# A nanobody against a fimbrial protein from Enterobacter agglomerans

How does a binder cover a greasy surface without stranding the polar groups scattered through it? That was the problem on this fimbrial protein from Enterobacter agglomerans, at a site built mostly of loops, where prolines and valines lay among asparagines and glutamines. All the structures and binding changes I describe were computed, and none was confirmed by measurement.

The target sequence: MSVKNIPIYSKRTTVVILALSTFAVQPGVHAEQKGDERLVEFHGTLRKKPCHVAGGQDINVQFGNIGINRVDGQRYVKPVPYTLTCDEVNKAWSLGLSIKGIPAGFESTALKTSVAGLGIRILQNGKPLQINAVIPVNYQNPPVLQAVPVREEGTVLSEQDFSLTATLVAAYQ

The starting nanobody, 115 residues long: QVQLQESGGGLVQAGGSLRLSCAASGSISSGYQMTWYRQAPGKQREWVATMNSGGRTLYASSVEGRFTLSRDNAKNTVYLQMNSLKPEDTAVYYCNLVQNGREYWGQGTQVTVSS

Co-folded model of the target and the binder:
């Protein structure tokens, strides 16, 4: 009984495997797989508890009457009266703050208003803040935000009311 | 549910000093923003200075270097130290507190600076 151990040759594994490839027609569906096993799928969403801006209330900034010839990006500064309340705080989590809205075409740090050539520049601790940009913040020491009217160079403003809306977002990154 | 009381206003000569107080009664959140505004007769209310719960302060350019915010958390009181007062500082001074999406206003305190 000679053992001819030559081959590795022997066994077909190769051939059988190729035949299996023809079944691409029915990729494995979980509930309809044949045999003694079934896929169990686990799904879920991990999330951090949210932070709230201004307790979930709208923030109103009123400029009142502003002189059309006095709009210079320095006059009529108003604080944005917001606060942060986070349901969970973890020192390993990065908190981001952003003001979301439509930038004025003439200045990316200003929100577009209902009046052409009039924008509202947003300041973070007295310095211009890019609209839609997320800045890192410390929950224990959030920035002071301010709003100031600005005019596009060369624009002639007329007497009228103006308005705009934007969304102040605080979220863990 | 929060009430604010301003005090410390009065008449002072130009170059003098006053310290305004804004005392809050009721429940004060760990997150707040306190602002001083002022309103001279016939003028719109204008921003003076802001302090948040983190202790950040900002000042209007007209008062920077002359006015200083401070606070006593045990008394729920914020102070506005006003030095080198000018006749242009004459106004009713109001404190404003923002917390939990609500604004609270005091009744105001008169500051009069004589030349």
């Amino acid at each position: 009984m000679s053992v001819k151990n030559i081959p590795i040759y022997s066994k077909r594994t190769t051939v059988v495997i190729l035949a299996l490839s023809t079944f691409a027609v029915q990729p494995g569906v979980h509930a309809e797989q044949k045999g003694d096993e079934r896929l169990v799928e686990f799904h879920g969403t991990l999330r951090k508890k949210p932070c709230h801006v201004a307790g979930g209330q709208d923030i109103n900034v009123q400029f009142g009457n502003i002189g059309i010839n006095r709009v210079d990006g320095q006059r009529y500064v108003k604080p944005v009266p917001y606060t942060l309340t986070c349901d969970e705080v973890n020192k390993a989590w990065s908190l981001g703050l952003s003001i979301k809205g439509i930038p004025a075409g003439f200045e990316s740090t200003a929100l577009k208003t209902s009046v052409a050539g009039l924008g509202i520049r947003i300041l973070q601790n007295g310095k211009p803040l890019q609209i839609n940009a997320v800045i890192p913040v410390n929950y224990q020491n959030p920035p002071v935000l301010q709003a100031v009217p600005v005019r596009e160079e060369g624009t002639v403003l007329s007497e009228q009311d103006f308005s705009l809306t934007a969304t102040l977002v605080a979220a863990y990154q | 549910q929060v009430q604010l009381q301003e005090s410390g206003g009065g008449l002072v000569q130009a170059g003098g000093s006053l310290r305004l107080s804004c005392a809050a009664s009721g429940s004060i959140s760990s997150g707040y923003q306190m602002t001083w505004y002022r309103q001279a007769p016939g003028k719109q209310r204008e921003w003076v200075a802001t302090m948040n719960s983190g202790g950040r302060t900002l000042y209007a350019s007209s008062v920077e270097g002359r006015f200083t915010l401070s606070r006593d958390n045990a008394k729920n009181t914020v102070y506005l130290q006003m030095n080198s007062l000018k006749p242009e500082d004459t106004a009713v001074y109001y404190c404003n507190l923002v917390q939990n999406g609500r604004e609270y206003w005091g009744q105001g305190t008169q500051v009069t600076v004589s030349s």

Residues are numbered sequentially along each chain, without an antibody numbering scheme. Each design was made from the best one so far, the parent sequence, and compared with it.

## CDR2 and the proline-rich surface

We began with Arg56Asn in the binder's CDR2. The arginine lay against target Asn125, Asn141, Pro143 and Val144, and hydrogen-bonded to Asn141 and the backbone of residues 141 and 142. Predicted binding was reduced. Asparagine kept only a bond to Asn141, probably because it was too short to span the patch.

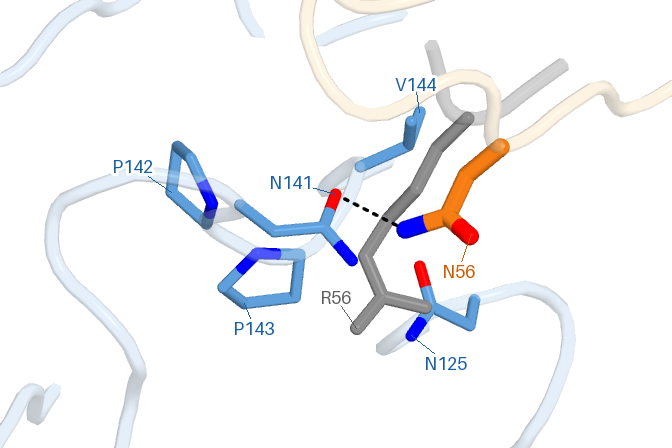
Arg56Asn beside target Asn125 and Asn141 to Val144, with the old side chain gray, the new one orange and target residues blue. Dashes in these pictures mark polar contacts in a single prediction; only those that persist from model to model count as bonds in the text.

Next came Gln33Met in CDR1 together with Glu103Gln in CDR3. The glutamine had hydrogen-bonded to the backbone of target Val80, and the glutamate had grazed Pro81. The calculation favored the pair, which became the parent sequence. Met33 rested on target Pro79 and Pro81, Gln103 settled against Pro81, and CDR2's hydrogen bonds rearranged. Uncharged side chains plausibly suited the proline rings, but neither edit could be credited alone.

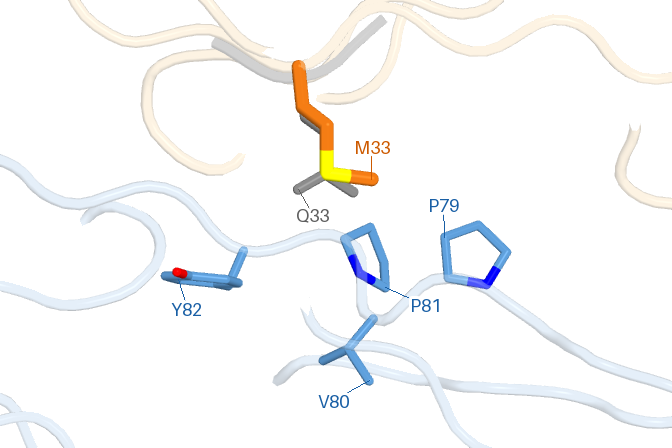
Gln33Met with target Pro79, Val80, Pro81 and Tyr82.

Gly55Asp changed a CDR2 residue that only brushed target Asn141. Predicted binding was essentially unchanged, and the parent sequence stayed. The aspartate was just as peripheral, so its charge probably had little to act on.

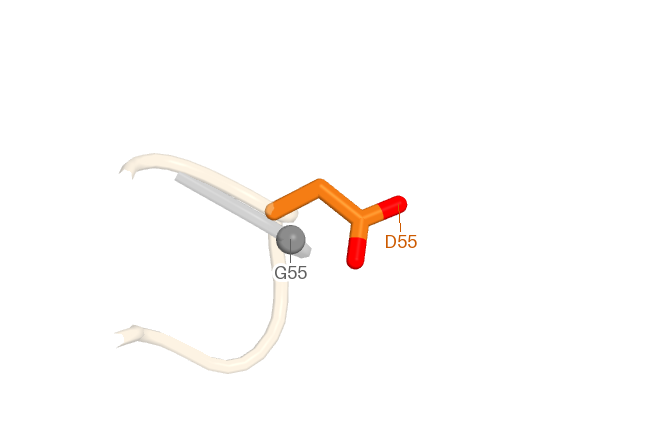
Gly55Asp, with no target residue near enough to be drawn.

Leu58Asp replaced a CDR2 leucine that leaned on target Asn125 and Val144. The calculation strongly disfavored it and gave no reliable bound structure. A carboxylate beside valine may have lost water without gaining a partner.

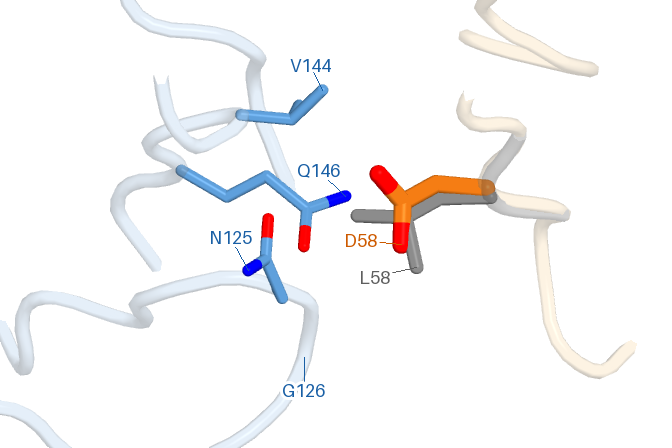
Leu58Asp laid onto the earlier design's pose, with target Asn125, Gly126, Val144 and Gln146.

Met33Leu and Gly54Gln were then made together. The methionine covered target Pro79 and Pro81, while the CDR2 glycine skimmed Gln140 and Asn141. Predicted binding was greatly reduced. With no trustworthy model of the complex, the loss could not be assigned to either edit.

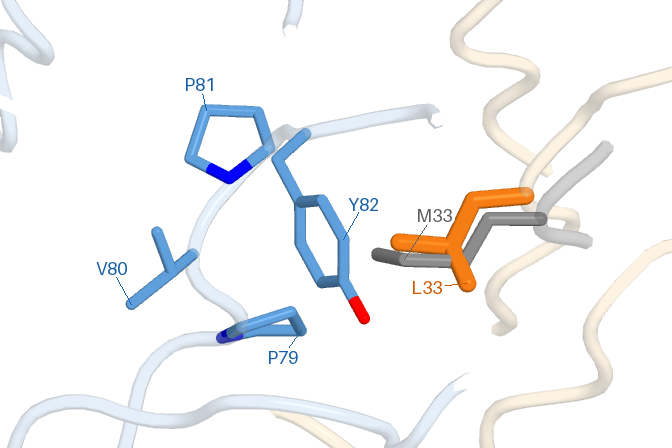
Met33Leu with target Pro79 to Tyr82.

Leu58Ala returned to the leucine against target Asn125 and Val144. Predicted binding improved, and this design became the parent sequence. Alanine made only glancing contact with Val144 and Gln146, and some framework contacts disappeared, but binder Arg56 regained hydrogen bonds to target Asn141 and the Pro142 backbone. A smaller neutral residue may have let CDR2 seat better.

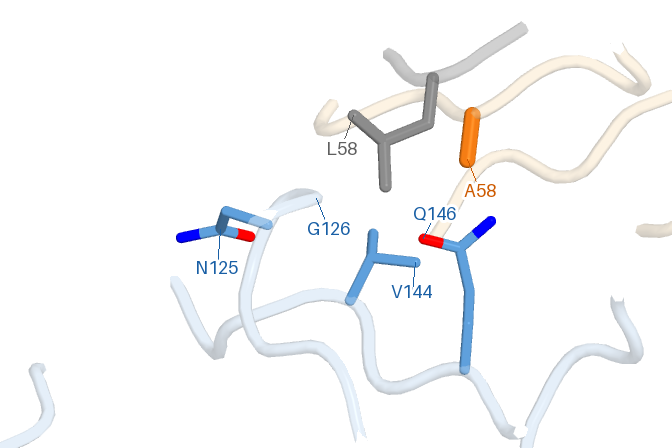
Leu58Ala with target Asn125, Gly126, Val144 and Gln146.

## CDR3 and the loop around target Ala54

Gly101Ala added a methyl group in CDR3, where the glycine formed a backbone-to-backbone hydrogen bond with target Ala54. This design was disfavored by the calculation. Alanine touched target Gln57, but the bond was gone, suggesting that it depended on glycine's flexibility or close approach.

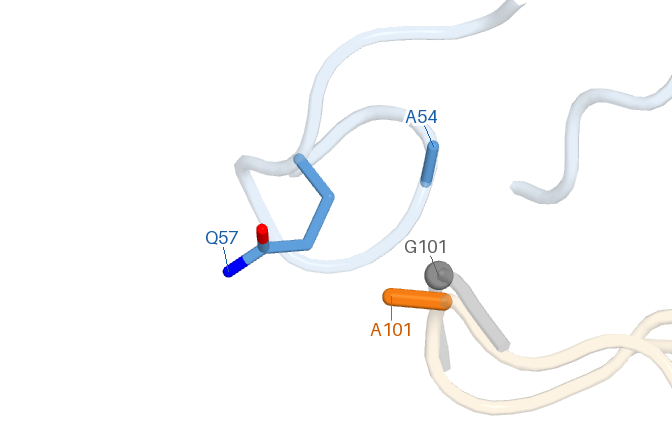
Gly101Ala with target Ala54 and Gln57.

Gly101Leu put a larger side chain on that same hydrogen-bonding glycine. Here predicted binding was sharply reduced. Leucine contacted target Ala54, Gly55 and Gln57, yet it too lacked the backbone bond. Added contact apparently could not replace the close backbone fit.

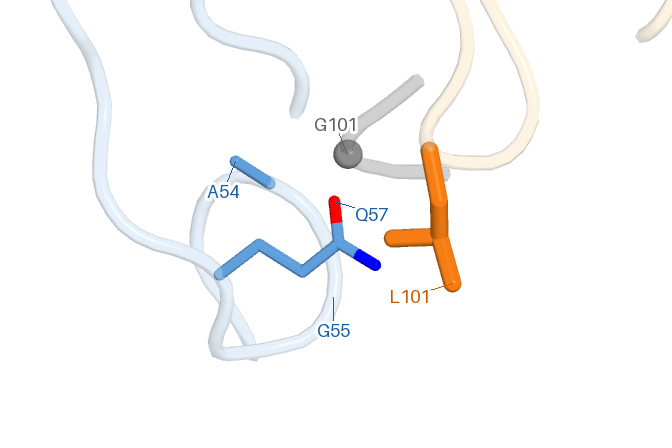
Gly101Leu with target Ala54, Gly55 and Gln57.

## CDR1, CDR2 and the loop around target Asn141

Tyr32Phe removed a hydroxyl from a CDR1 ring that just reached target Thr83. The calculation showed no real difference, and the parent sequence was retained. Phenylalanine made the same faint contact, so the hydroxyl seemed to contribute little.

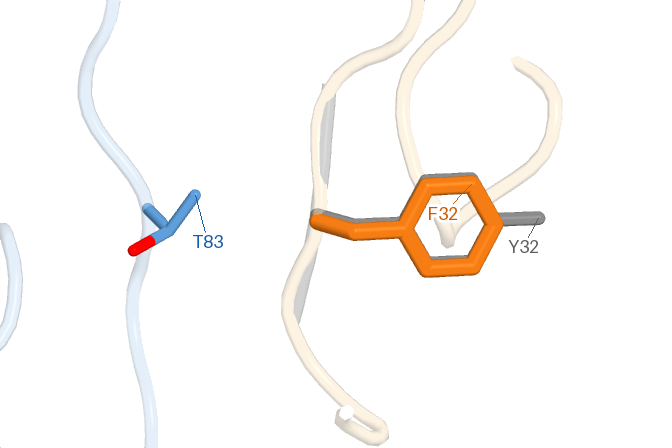
Tyr32Phe with target Thr83.

Arg56Asn was then combined with Asn100Gly in CDR3. The arginine still bridged target Asn125 and residues 141 to 143, while Asn100 lay loosely near target Ala54, Gly55, Gln57 and Thr83. Together the edits reduced predicted binding. Asn56 hydrogen-bonded to Asn141 and the Pro142 backbone but lost the arginine's packing, and Gly100 remained marginal. This echoed Arg56Asn alone, although the glycine's share was unknown.

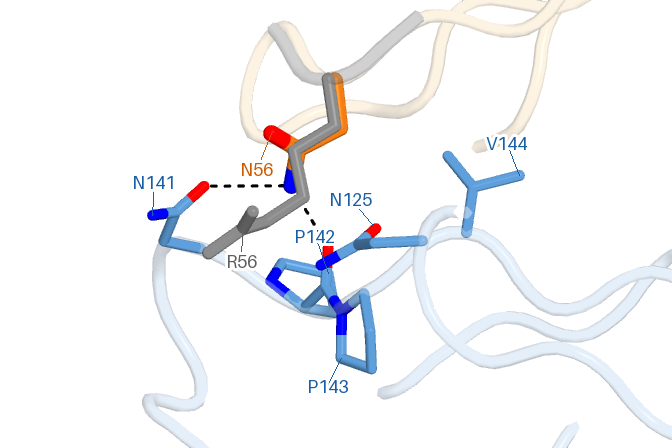
Arg56Asn, from the paired design, with target Asn125 and Asn141 to Val144.

Arg56Ile placed a branched hydrocarbon where the arginine had hydrogen-bonded to target Asn141 and Pro142. It was heavily disfavored by the calculation, and no dependable pose emerged. Isoleucine has no side-chain donor, which probably left that loop's polar groups unsatisfied.

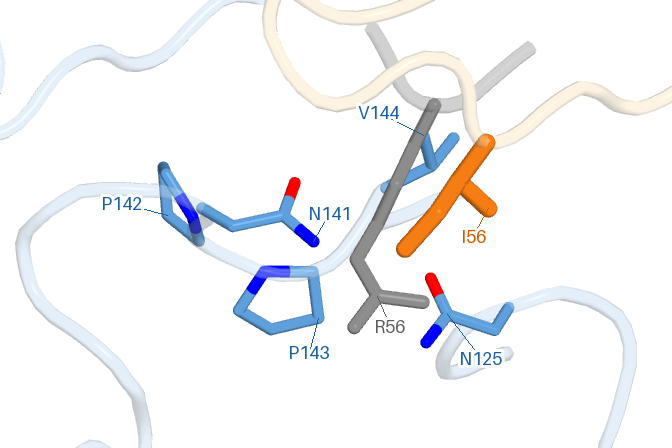
Arg56Ile with target Asn125 and Asn141 to Val144.

Gly54Asp altered the CDR2 glycine at the fringe of target Gln140, Asn141 and Pro142. Predicted binding was greatly reduced, and the complex could not be modelled with confidence. Such light contacts did not explain the loss. Since the design containing Gly54Gln had fared similarly, this turn may have needed glycine's small size or backbone freedom.

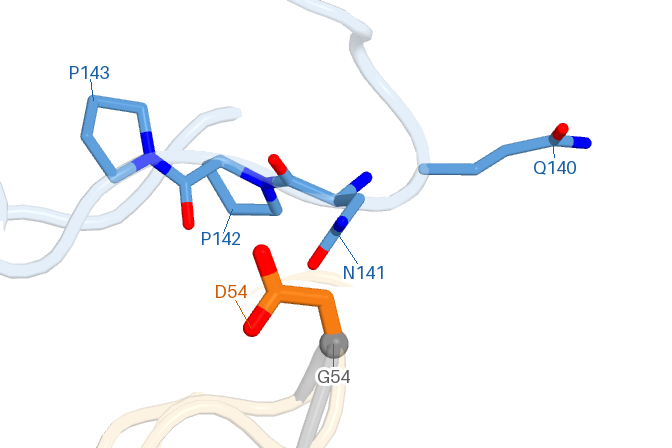
Gly54Asp laid onto the earlier design's pose, with target Gln140 to Pro143.

Gly31Arg gave a long side chain to a CDR1 position that hovered near target Thr83, Leu84 and Thr85. The calculation favored it, making it the new parent sequence. Arginine lay against target Tyr139 and hydrogen-bonded to its backbone and to Gln140. Its length and donor-rich tip apparently engaged surface that glycine could not reach.

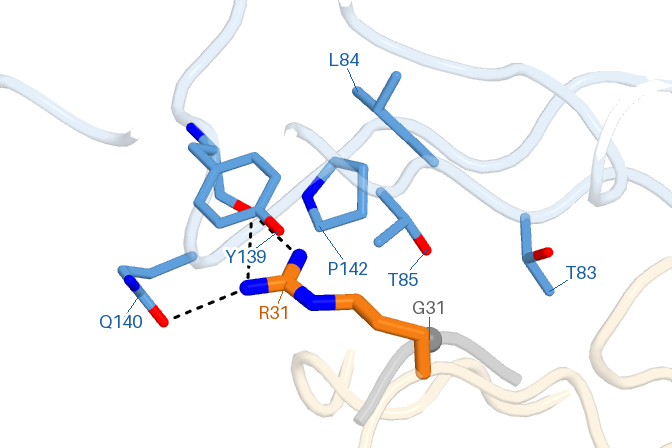
Gly31Arg with target Thr83 to Thr85, Tyr139, Gln140 and Pro142.

Ala58Phe enlarged the CDR2 alanine that lightly met target Val144 and Gln146. Predicted binding was much reduced. The ring pressed on target Asn125, Gly126 and Val144. Despite some gains elsewhere, binder Met33 lost target Pro79 and Val80, and binder Arg56 lost its bond to the Asn141 backbone. The bulk probably shifted the nanobody, consistent with alanine having been preferred to leucine.

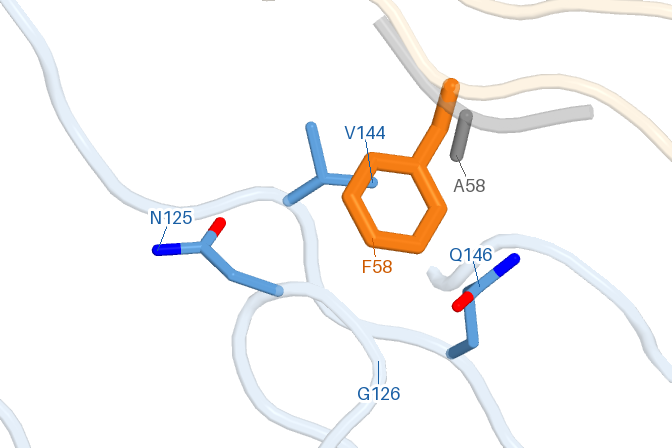
Ala58Phe with target Asn125, Gly126, Val144 and Gln146.

Arg56Phe exchanged the arginine spanning target Asn125 and residues 141 to 143 for an aromatic ring. The calculation strongly disfavored this design. Phenylalanine rested on Asn125 and Val144 but made no hydrogen bonds. Taken with asparagine and isoleucine, this suggested that the position needed both reach and donors.

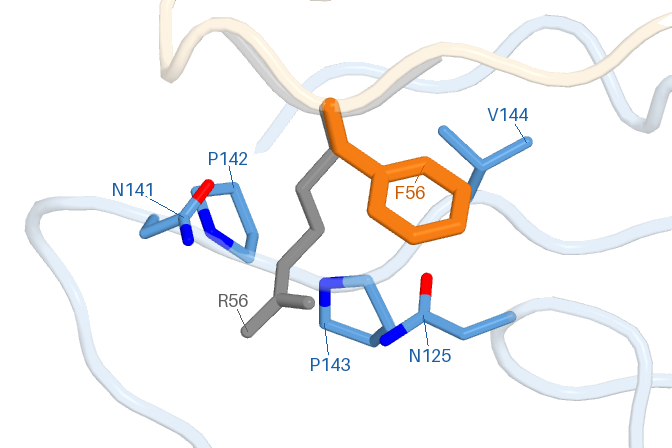
Arg56Phe with target Asn125 and Asn141 to Val144.

Met33Ile changed the CDR1 methionine, which by then lay across target Pro79, Val80 and Pro81. Predicted binding was reduced. Isoleucine kept Pro81 and met Tyr82, but left Pro79 and Val80. Methionine's flexible, unbranched chain probably followed this surface better.

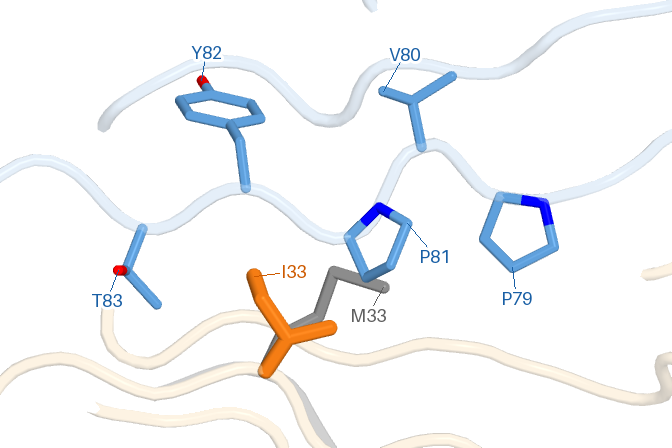
Met33Ile with target Pro79 to Thr83.

## The whole interface

The best design carried Gly31Arg, Gln33Met, Leu58Ala and Glu103Gln. Its predicted binding was greatly improved over the start, and its interface was modelled with confidence.

Its sequence: QVQLQESGGGLVQAGGSLRLSCAASGSISSRYMMTWYRQAPGKQREWVATMNSGGRTAYASSVEGRFTLSRDNAKNTVYLQMNSLKPEDTAVYYCNLVQNGRQYWGQGTQVTVSS

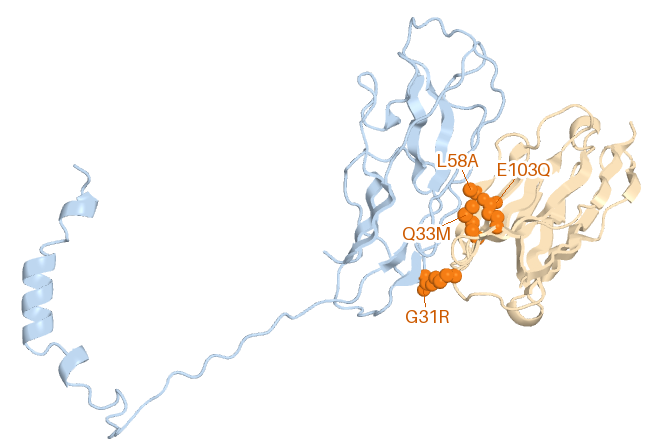
The final complex, with the target pale blue, the binder pale orange and side chains that differ from the start as orange spheres.

So what did this target want? The predictions favored long hydrogen-bond donors, arginines at binder positions 31 and 56, facing the target loop from Tyr139 to Pro143, where binder Asn52 also bonded to the backbone. Over target Pro79 to Pro81 they favored a flexible nonpolar side chain, Met33, which arrived together with Gln103. Binder Trp47 and Val98 also covered that region and Gln44 bonded to the backbone of target Asn65, though none of these was varied.

Elsewhere the predictions favored staying small: alanine at binder position 58, glycine at 101 for the backbone bond to target Ala54, and probably glycine at 54. Binder positions 32 and 55 tolerated the edits tried. The things to avoid, by these calculations, were a short or purely nonpolar residue at 56, isoleucine at 33, an acid at 54 or 58, and bulk at 58 or 101, even when it added contact.